Biochemist: The target is RimM, a bacterial ribosome maturation factor: MAPEDDLVLVGRVTGAHGIRGGVKVHSYAESTALYRIGEGIMLTLPDGTVATLAVQWVKPHGRALLMGLESVTDRNQAEDLVGASLFVERSRLPALEADTYYWTDLVGLDVYDPAGSRLGSLDGVIPTPGNDVYVVKGDVDGRPRELLIPAVGDVVLSIDIAGKTMVVELPEGLQDC

The starting design is a 79-residue minibinder: MSEEEKLLEYYAEMNRMSKEELLEFIDWWFEEYGVEDEKTKNLFKKYIETSPYGVDYAAVMLLKIVYEREYERRERERQ

Computed backbone of the complex, before any changes:
């Protein structure tokens, strides 16, 4: 079996940049260390095509990254990559401290309170100068709701990636929509 | 301004303040924005005084109040 089972989604191509084939990437990784020059990134294109292309350059651009990829040398080629998902092997991920997680492992988790009531699904992570904030989206009696959950130990009680669950206990005042 | 931008502004402002300045900032904020909810304000102050995560809690709670008021404003304009 191919080692695809060890692949981790780390970003998505959101647009073309410039005329020499640069792409704009929304990165789910906290660190740009994953995007080392000369190392391959696996792309899954919207049409189902899979390619592995070496990173030629990377630089920050606001909350996104700009990236040059092997064989992508003009804007038309870059535009063809819009919507592609980027993967790397898990073995390339930096070692994580205890209770530190990649965003791609968190998105989609079912979120519960300690009593077992479901609060919603983890939809995203907002990085801050302090602790990150988890965005949990759910539906209560037909009304969409969004909870902002500080990713701190007193609030996030457990994360089970394999079981796809998270348990949170919100302080009084943070529980309403 | 986006929700993320507002959240980051609150963190940036509050992370530069002493605990005493944070308590005064919370009083000022509730008065300036006309929020008459002493129970919630006292919860903010309690968290600031007793938790290492008081800034995190306050930033999220302030943003929630802002967006609840913005939601109500948009609903009135649709009618």
């Amino acid at each position: 079996m191919a080692p695809e089972d060890d692949l981790v989604l780390v970003g998505r191509v959101t647009g073309a940049h410039g005329i020499r084939g640069g792409v704009k990437v929304h990165s789910y990784a906290e660190s740009t260390a994953l995007y080392r020059i000369g190392e391959g990134i696996m792309l899954t294109l919207p049409d189902g095509t899979v390619a592995t292309l070496a990173v030629q350059w990377v630089k920050p651009h606001g909350r996104a990254l700009l990236m040059g990829l092997e064989s992508v040398t003009d804007r038309n080629q870059a535009e063809d990559l819009v919507g592609a998902s980027l993967f790397v092997e898990r073995s390339r991920l930096p070692a994580l401290e205890a209770d530190t997680y990649y965003w791609t492992d968190l998105v989609g988790l079912d979120v519960y309170d300690p009593a077992g009531s479901r609060l919603g699904s983890l939809d995203g992570v907002i990085p801050t100068p302090g602790n990150d904030v988890y965005v949990v989206k759910g539906d209560v009696d037909g009304r969409p709701r969004e909870l902002l959950i500080p990713a701190v130990g007193d609030v996030v009680l457990s994360i089970d990636i394999a079981g796809k669950t998270m348990v949170v206990e919100l302080p009084e005042g943070l529980q309403d929509c | 301004m986006s929700e993320e931008e507002k959240l980051l502004e609150y963190y940036a402002e509050m992370n530069r303040m002493s605990k005493e300045e944070l308590l005064e900032f919370i009083d000022w904020w509730f008065e300036e924005y006309g929020v008459e909810d002493e129970k919630t304000k006292n919860l903010f102050k309690k968290y600031i005084e007793t938790s290492p995560y008081g800034v995190d809690y306050a930033a999220v709670m302030l943003l929630k109040i802002v967006y609840e008021r913005e939601y109500e404003r948009r609903e009135r304009e649709r009618q």

Where does it sit?

Structural biologist: On strands and loops offering nonpolar V133, L148, P150 and P171, alongside polar N131 and acidic E146. Three-digit positions here are the target's, the rest the binder's. All structures and changes in binding are computed, not measured.

Biochemist: How does D56P affect binding? D56, in helix 4, hydrogen-bonds to N131.

Structural biologist: Predicted binding drops sharply, and no reliable pose emerges. Proline cannot make that bond and may distort the helix.

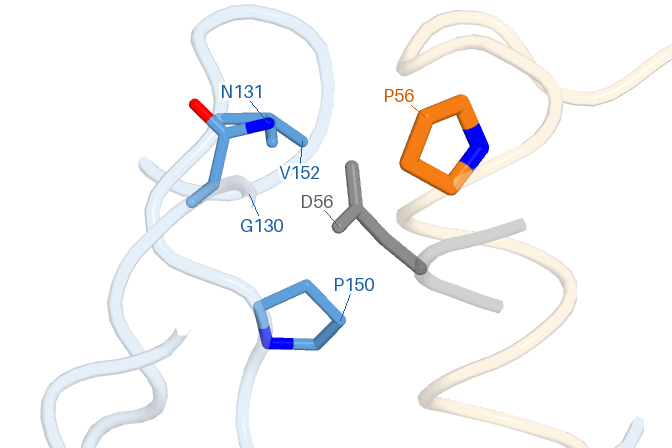
D56P overlaid on the earlier pose, with the old side chain gray, the new orange, and target residues including N131 and P150 blue. Dashes in these pictures mark polar contacts in a single prediction; the text goes by what most predictions agree on, which may be fewer bonds.

Biochemist: Up, down or flat for Y67R? Y67, in helix 4, has no stable target partner.

Structural biologist: Up, by prediction, making this the running best. Arginine forms a salt bridge with E146 and lies against L148, so its charged tip and long stem probably suit this mixed patch.

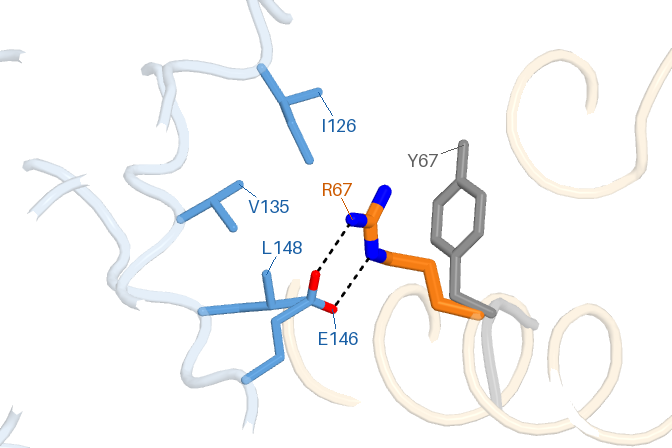
Y67R near target E146 and L148, with the old binder overlaid on the new pose.

Biochemist: How does binding shift with E9T and K64F? E9, in helix 1, lacks lasting contacts; K64, in helix 4, touches C177.

Structural biologist: Downward in the model. T9 stays uninvolved, while F64 meets L174, Q175 and C177. The added contacts don't explain the decline.

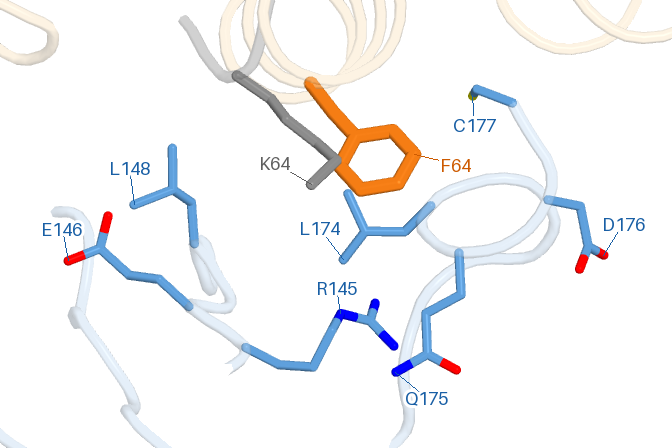
K64F beside target L174, Q175 and C177.

Biochemist: Is M61H with R67N worth it? M61, in helix 4, touches L174; R67 engages E146 and L148.

Structural biologist: Probably not; binding is predicted to fall steeply, with no dependable pose. Losing both a nonpolar contact and the salt bridge could be why.

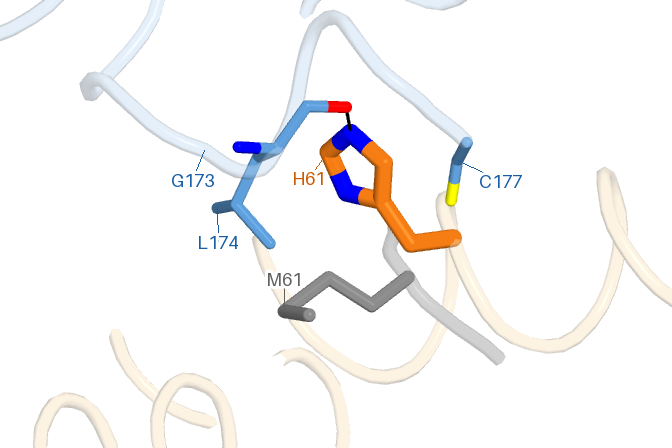
M61H near target G173 and L174.

Biochemist: What does Y47K do to binding? Y47, in helix 3, rests on P171 and hydrogen-bonds to the E172 backbone.

Structural biologist: It is expected to go down. Lysine only grazes P171 and loses the bond, suggesting that tyrosine's ring and hydroxyl fit better.

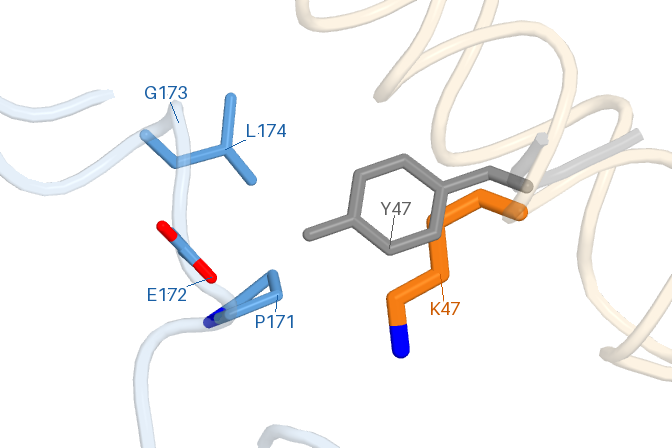
Y47K beside target P171 and E172.

Biochemist: Up, down or flat for Y57F with M61N? Y57, in helix 4, covers P150, V155, P171 and L174; M61 also meets L174.

Structural biologist: Down, as modelled. F57 keeps all those partners but L174, which N61 merely brushes and binder V60 loses. Thinner packing there may be responsible.

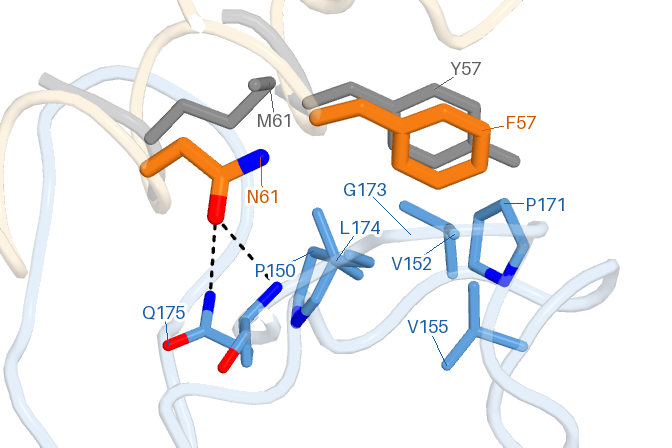
Y57F and M61N near target P150, P171 and L174.

Biochemist: Does binding shift with D56N and Y57L? D56 bonds to N131 and touches V152; Y57 spans that nonpolar patch.

Structural biologist: The prediction shifts downward. N56 preserves aspartate's contacts, but L57 reaches only P171. I suspect the lost ring, though neither mutation is isolated.

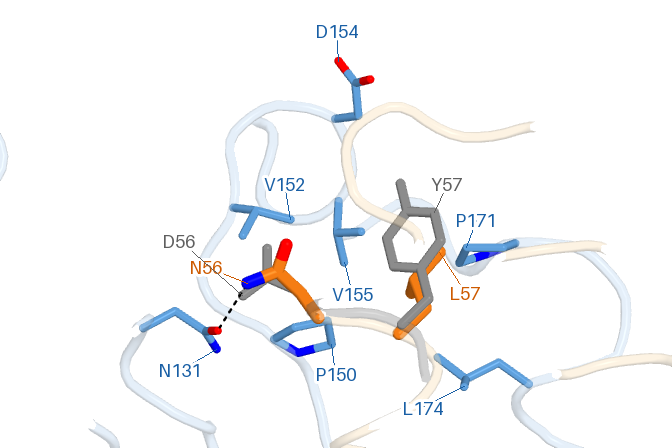
D56N and Y57L near target N131, P150 and P171.

Biochemist: Are Y53K and Y57E worthwhile? Y53, in a loop, lies against V152 and D154, and Y57 against the nonpolar patch.

Structural biologist: Unlikely; a large loss is predicted, without a trustworthy pose. Charged side chains probably replace the rings' packing poorly.

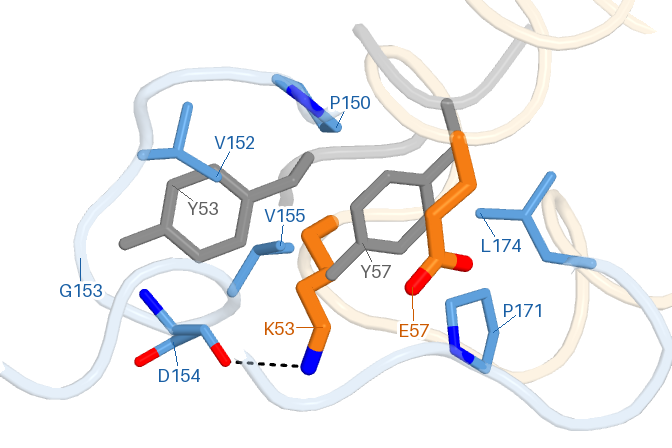
Y53K and Y57E near target V152, D154 and P171.

Biochemist: How is binding affected by N15L with F44I? N15, in helix 1, skims P129 and G130; F44, in helix 3, has no regular target contact.

Structural biologist: Computed binding rises greatly, and both join the running best. L15 settles against P129, plausibly a better nonpolar match. I44 stays off the target but could contribute through the fold.

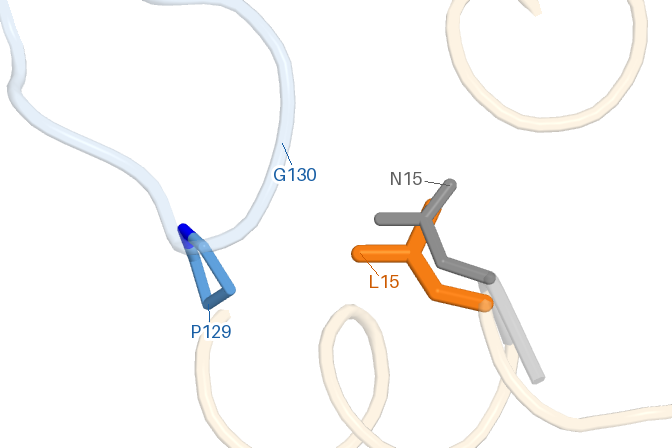
N15L beside target P129 and G130.

Biochemist: Up, down or flat for Y11L with A59F? Y11, in helix 1, touches T128, P129 and G130; A59, in helix 4, has no consistent partner.

Structural biologist: Up in the prediction, so both enter the running best. L11 keeps only T128, while F59 reaches T128 and V133. The ring may fill space alanine leaves empty, but the credit belongs to the pair.

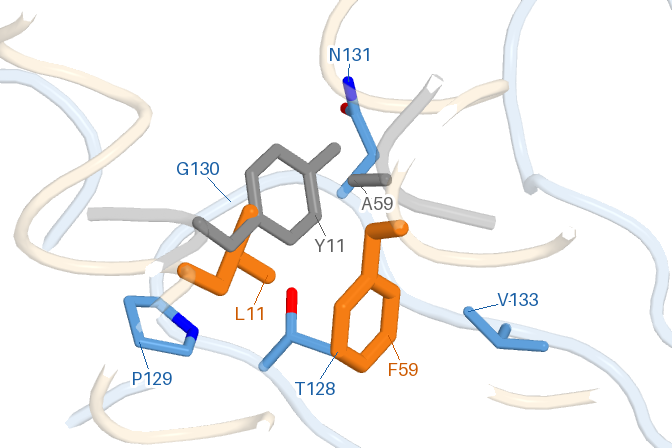
Y11L and A59F near target T128, P129 and V133.

Biochemist: How does binding shift, if at all, with Y57F alone? Y57 now contacts P150, V155 and P171.

Structural biologist: No real shift is expected, and the running best keeps tyrosine. Phenylalanine holds the same partners, so the hydroxyl seems dispensable.

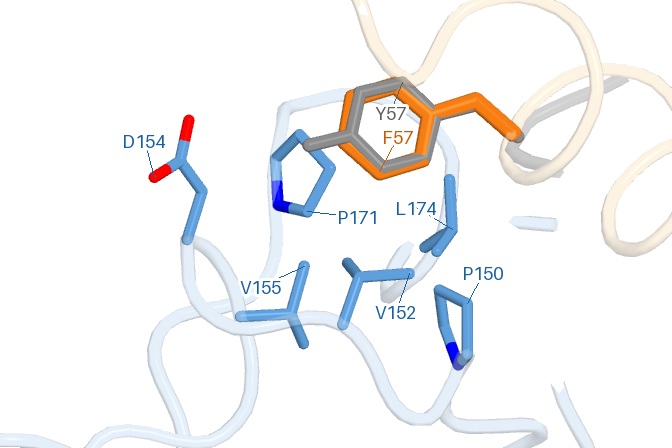
Y57F among target P150, V155 and P171.

Biochemist: Is Y57V worth it, against those same partners?

Structural biologist: Probably not; predicted binding falls. Valine retains only P171 and appears too short to span the patch.

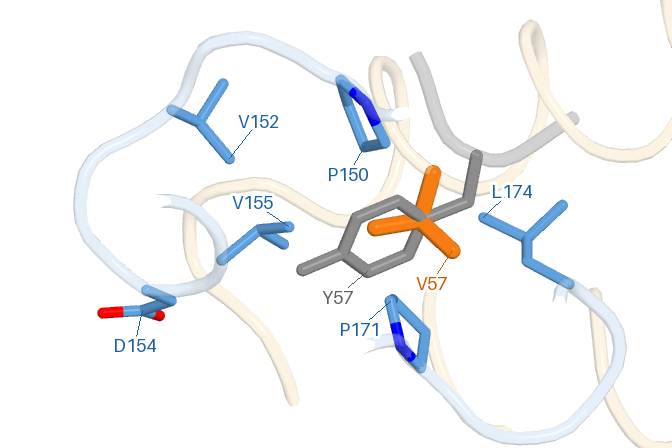
Y57V among target P150, V155 and P171.

Biochemist: What happens with L15S plus Y57F? L15 rests on P129, and Y57 on its usual patch.

Structural biologist: Modelled binding goes down. S15 and binder A12 both let go of P129, while F57 keeps its partners and adds L174. Since Y57F alone is neutral, the small polar serine is the likely cause.

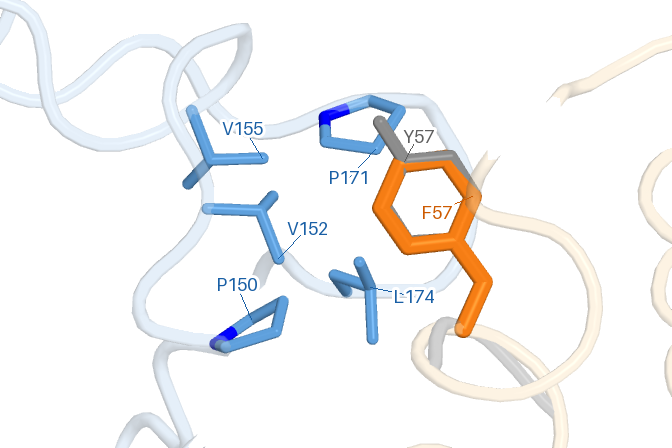
Y57F near target P150, P171 and L174, with the old binder overlaid on the new pose.

Biochemist: Up, down or flat for L11F with K39M? L11 touches T128; K39, in helix 3, just brushes E172.

Structural biologist: About flat, by prediction, so neither is kept. F11 touches T128 and G130, and M39 makes no lasting contact. Position 11 seems to accept either hydrophobic shape.

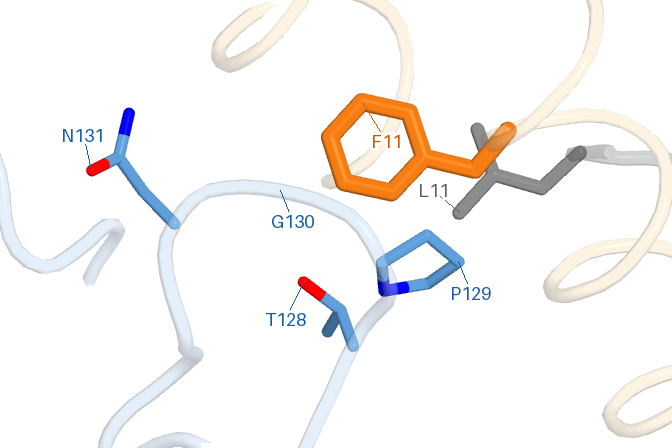
L11F beside target T128 and G130.

Biochemist: Which way does binding move with A12M and D56L? A12, in helix 1, sits against P129; D56 bonds to N131 and touches V152.

Structural biologist: Far downward, as computed. M12 hardly reaches P129, and L56 meets N131 and P150 without the hydrogen bond. Binder L8 and F59 also lose T128. The missing bond and added bulk may both unsettle the fit against this loop.

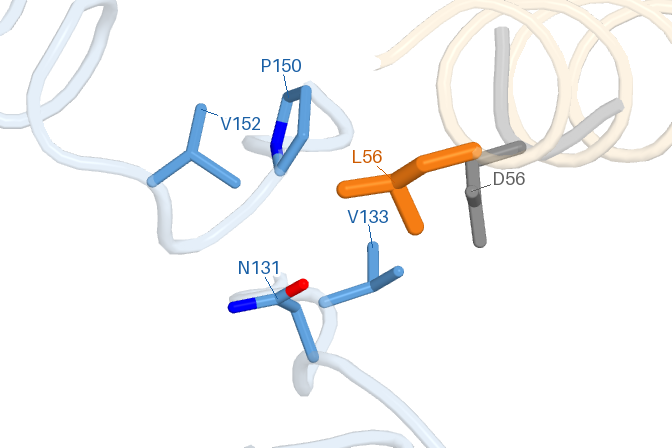
D56L near target N131, P150 and V152.

Biochemist: Is Y53T with R67V worthwhile? Y53 contacts V152 and D154; R67 pairs with E146.

Structural biologist: Probably not; a steep fall is predicted. T53 keeps V152 and hydrogen-bonds to D154, but V67 loses the salt bridge, and binder Y57 slips off P150 and V155. Those losses likely outweigh the new bond.

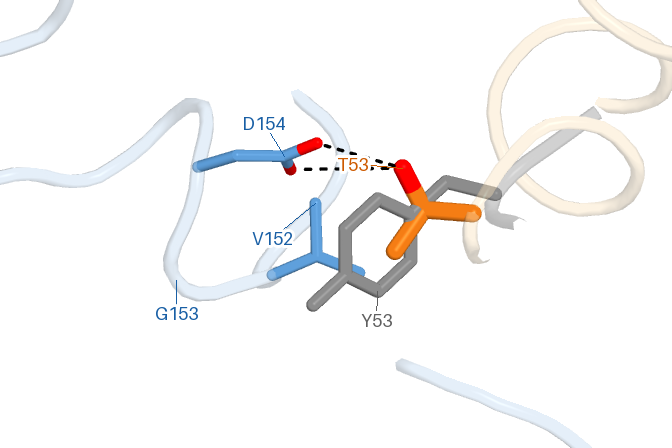
Y53T beside target V152 and D154.

Biochemist: How do L15T and L63F affect binding? L15 touches P129; L63, in helix 4, touches L148.

Structural biologist: Predicted binding goes down a long way. T15 leaves P129, and F63 contacts I126 instead of L148. Either lost leucine contact could matter.

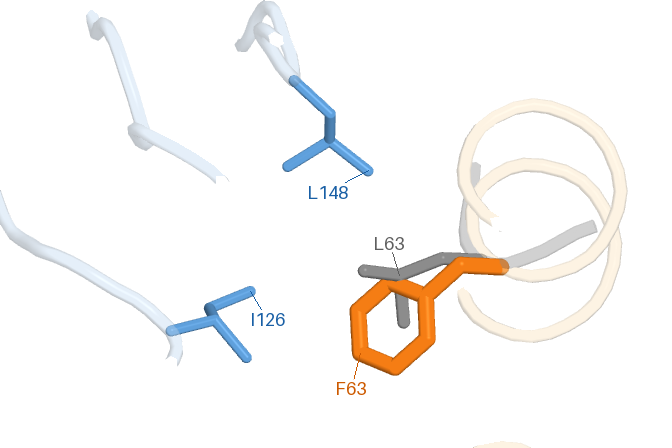
L63F near target I126 and L148.

Biochemist: Which design is best overall?

Structural biologist: The one carrying Y11L, N15L, F44I, A59F and Y67R, predicted to bind far better than the start, with a confidently modelled interface: MSEEEKLLEYLAEMLRMSKEELLEFIDWWFEEYGVEDEKTKNLIKKYIETSPYGVDYAFVMLLKIVREREYERRERERQ

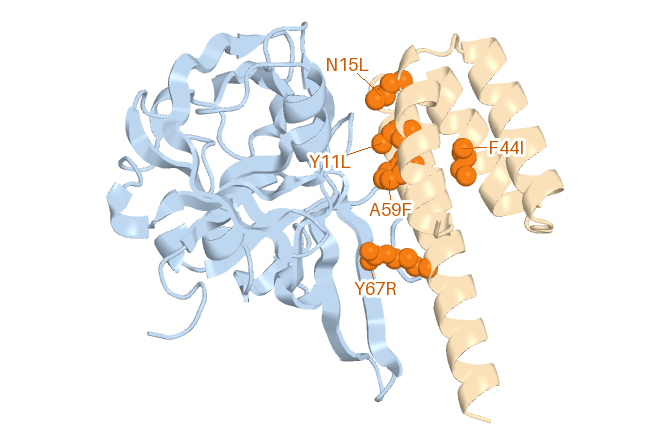
The whole complex, with the target pale blue, the binder pale orange and side chains differing from the start as orange spheres.

Biochemist: So what does this target want from a binder?

Structural biologist: The predictions favor broad nonpolar packing with a few polar anchors. That means an aromatic ring at 57 across P150, V155 and P171, tyrosine at 47 against P171 and E172, and leucine at 15 on P129. The anchors are arginine at 67 for E146 and a small hydrogen-bonding residue, such as aspartate, at 56 for N131. Paired mutations give less certain support to Y53, F59, M61 and L63.

The predictions disfavor proline at 56, lysine at 47 and valine at 57. Judging from combined mutations, they also argue against small polar residues at 15, leucine at 56, leucine or glutamate at 57, and removing the positive charge at 67.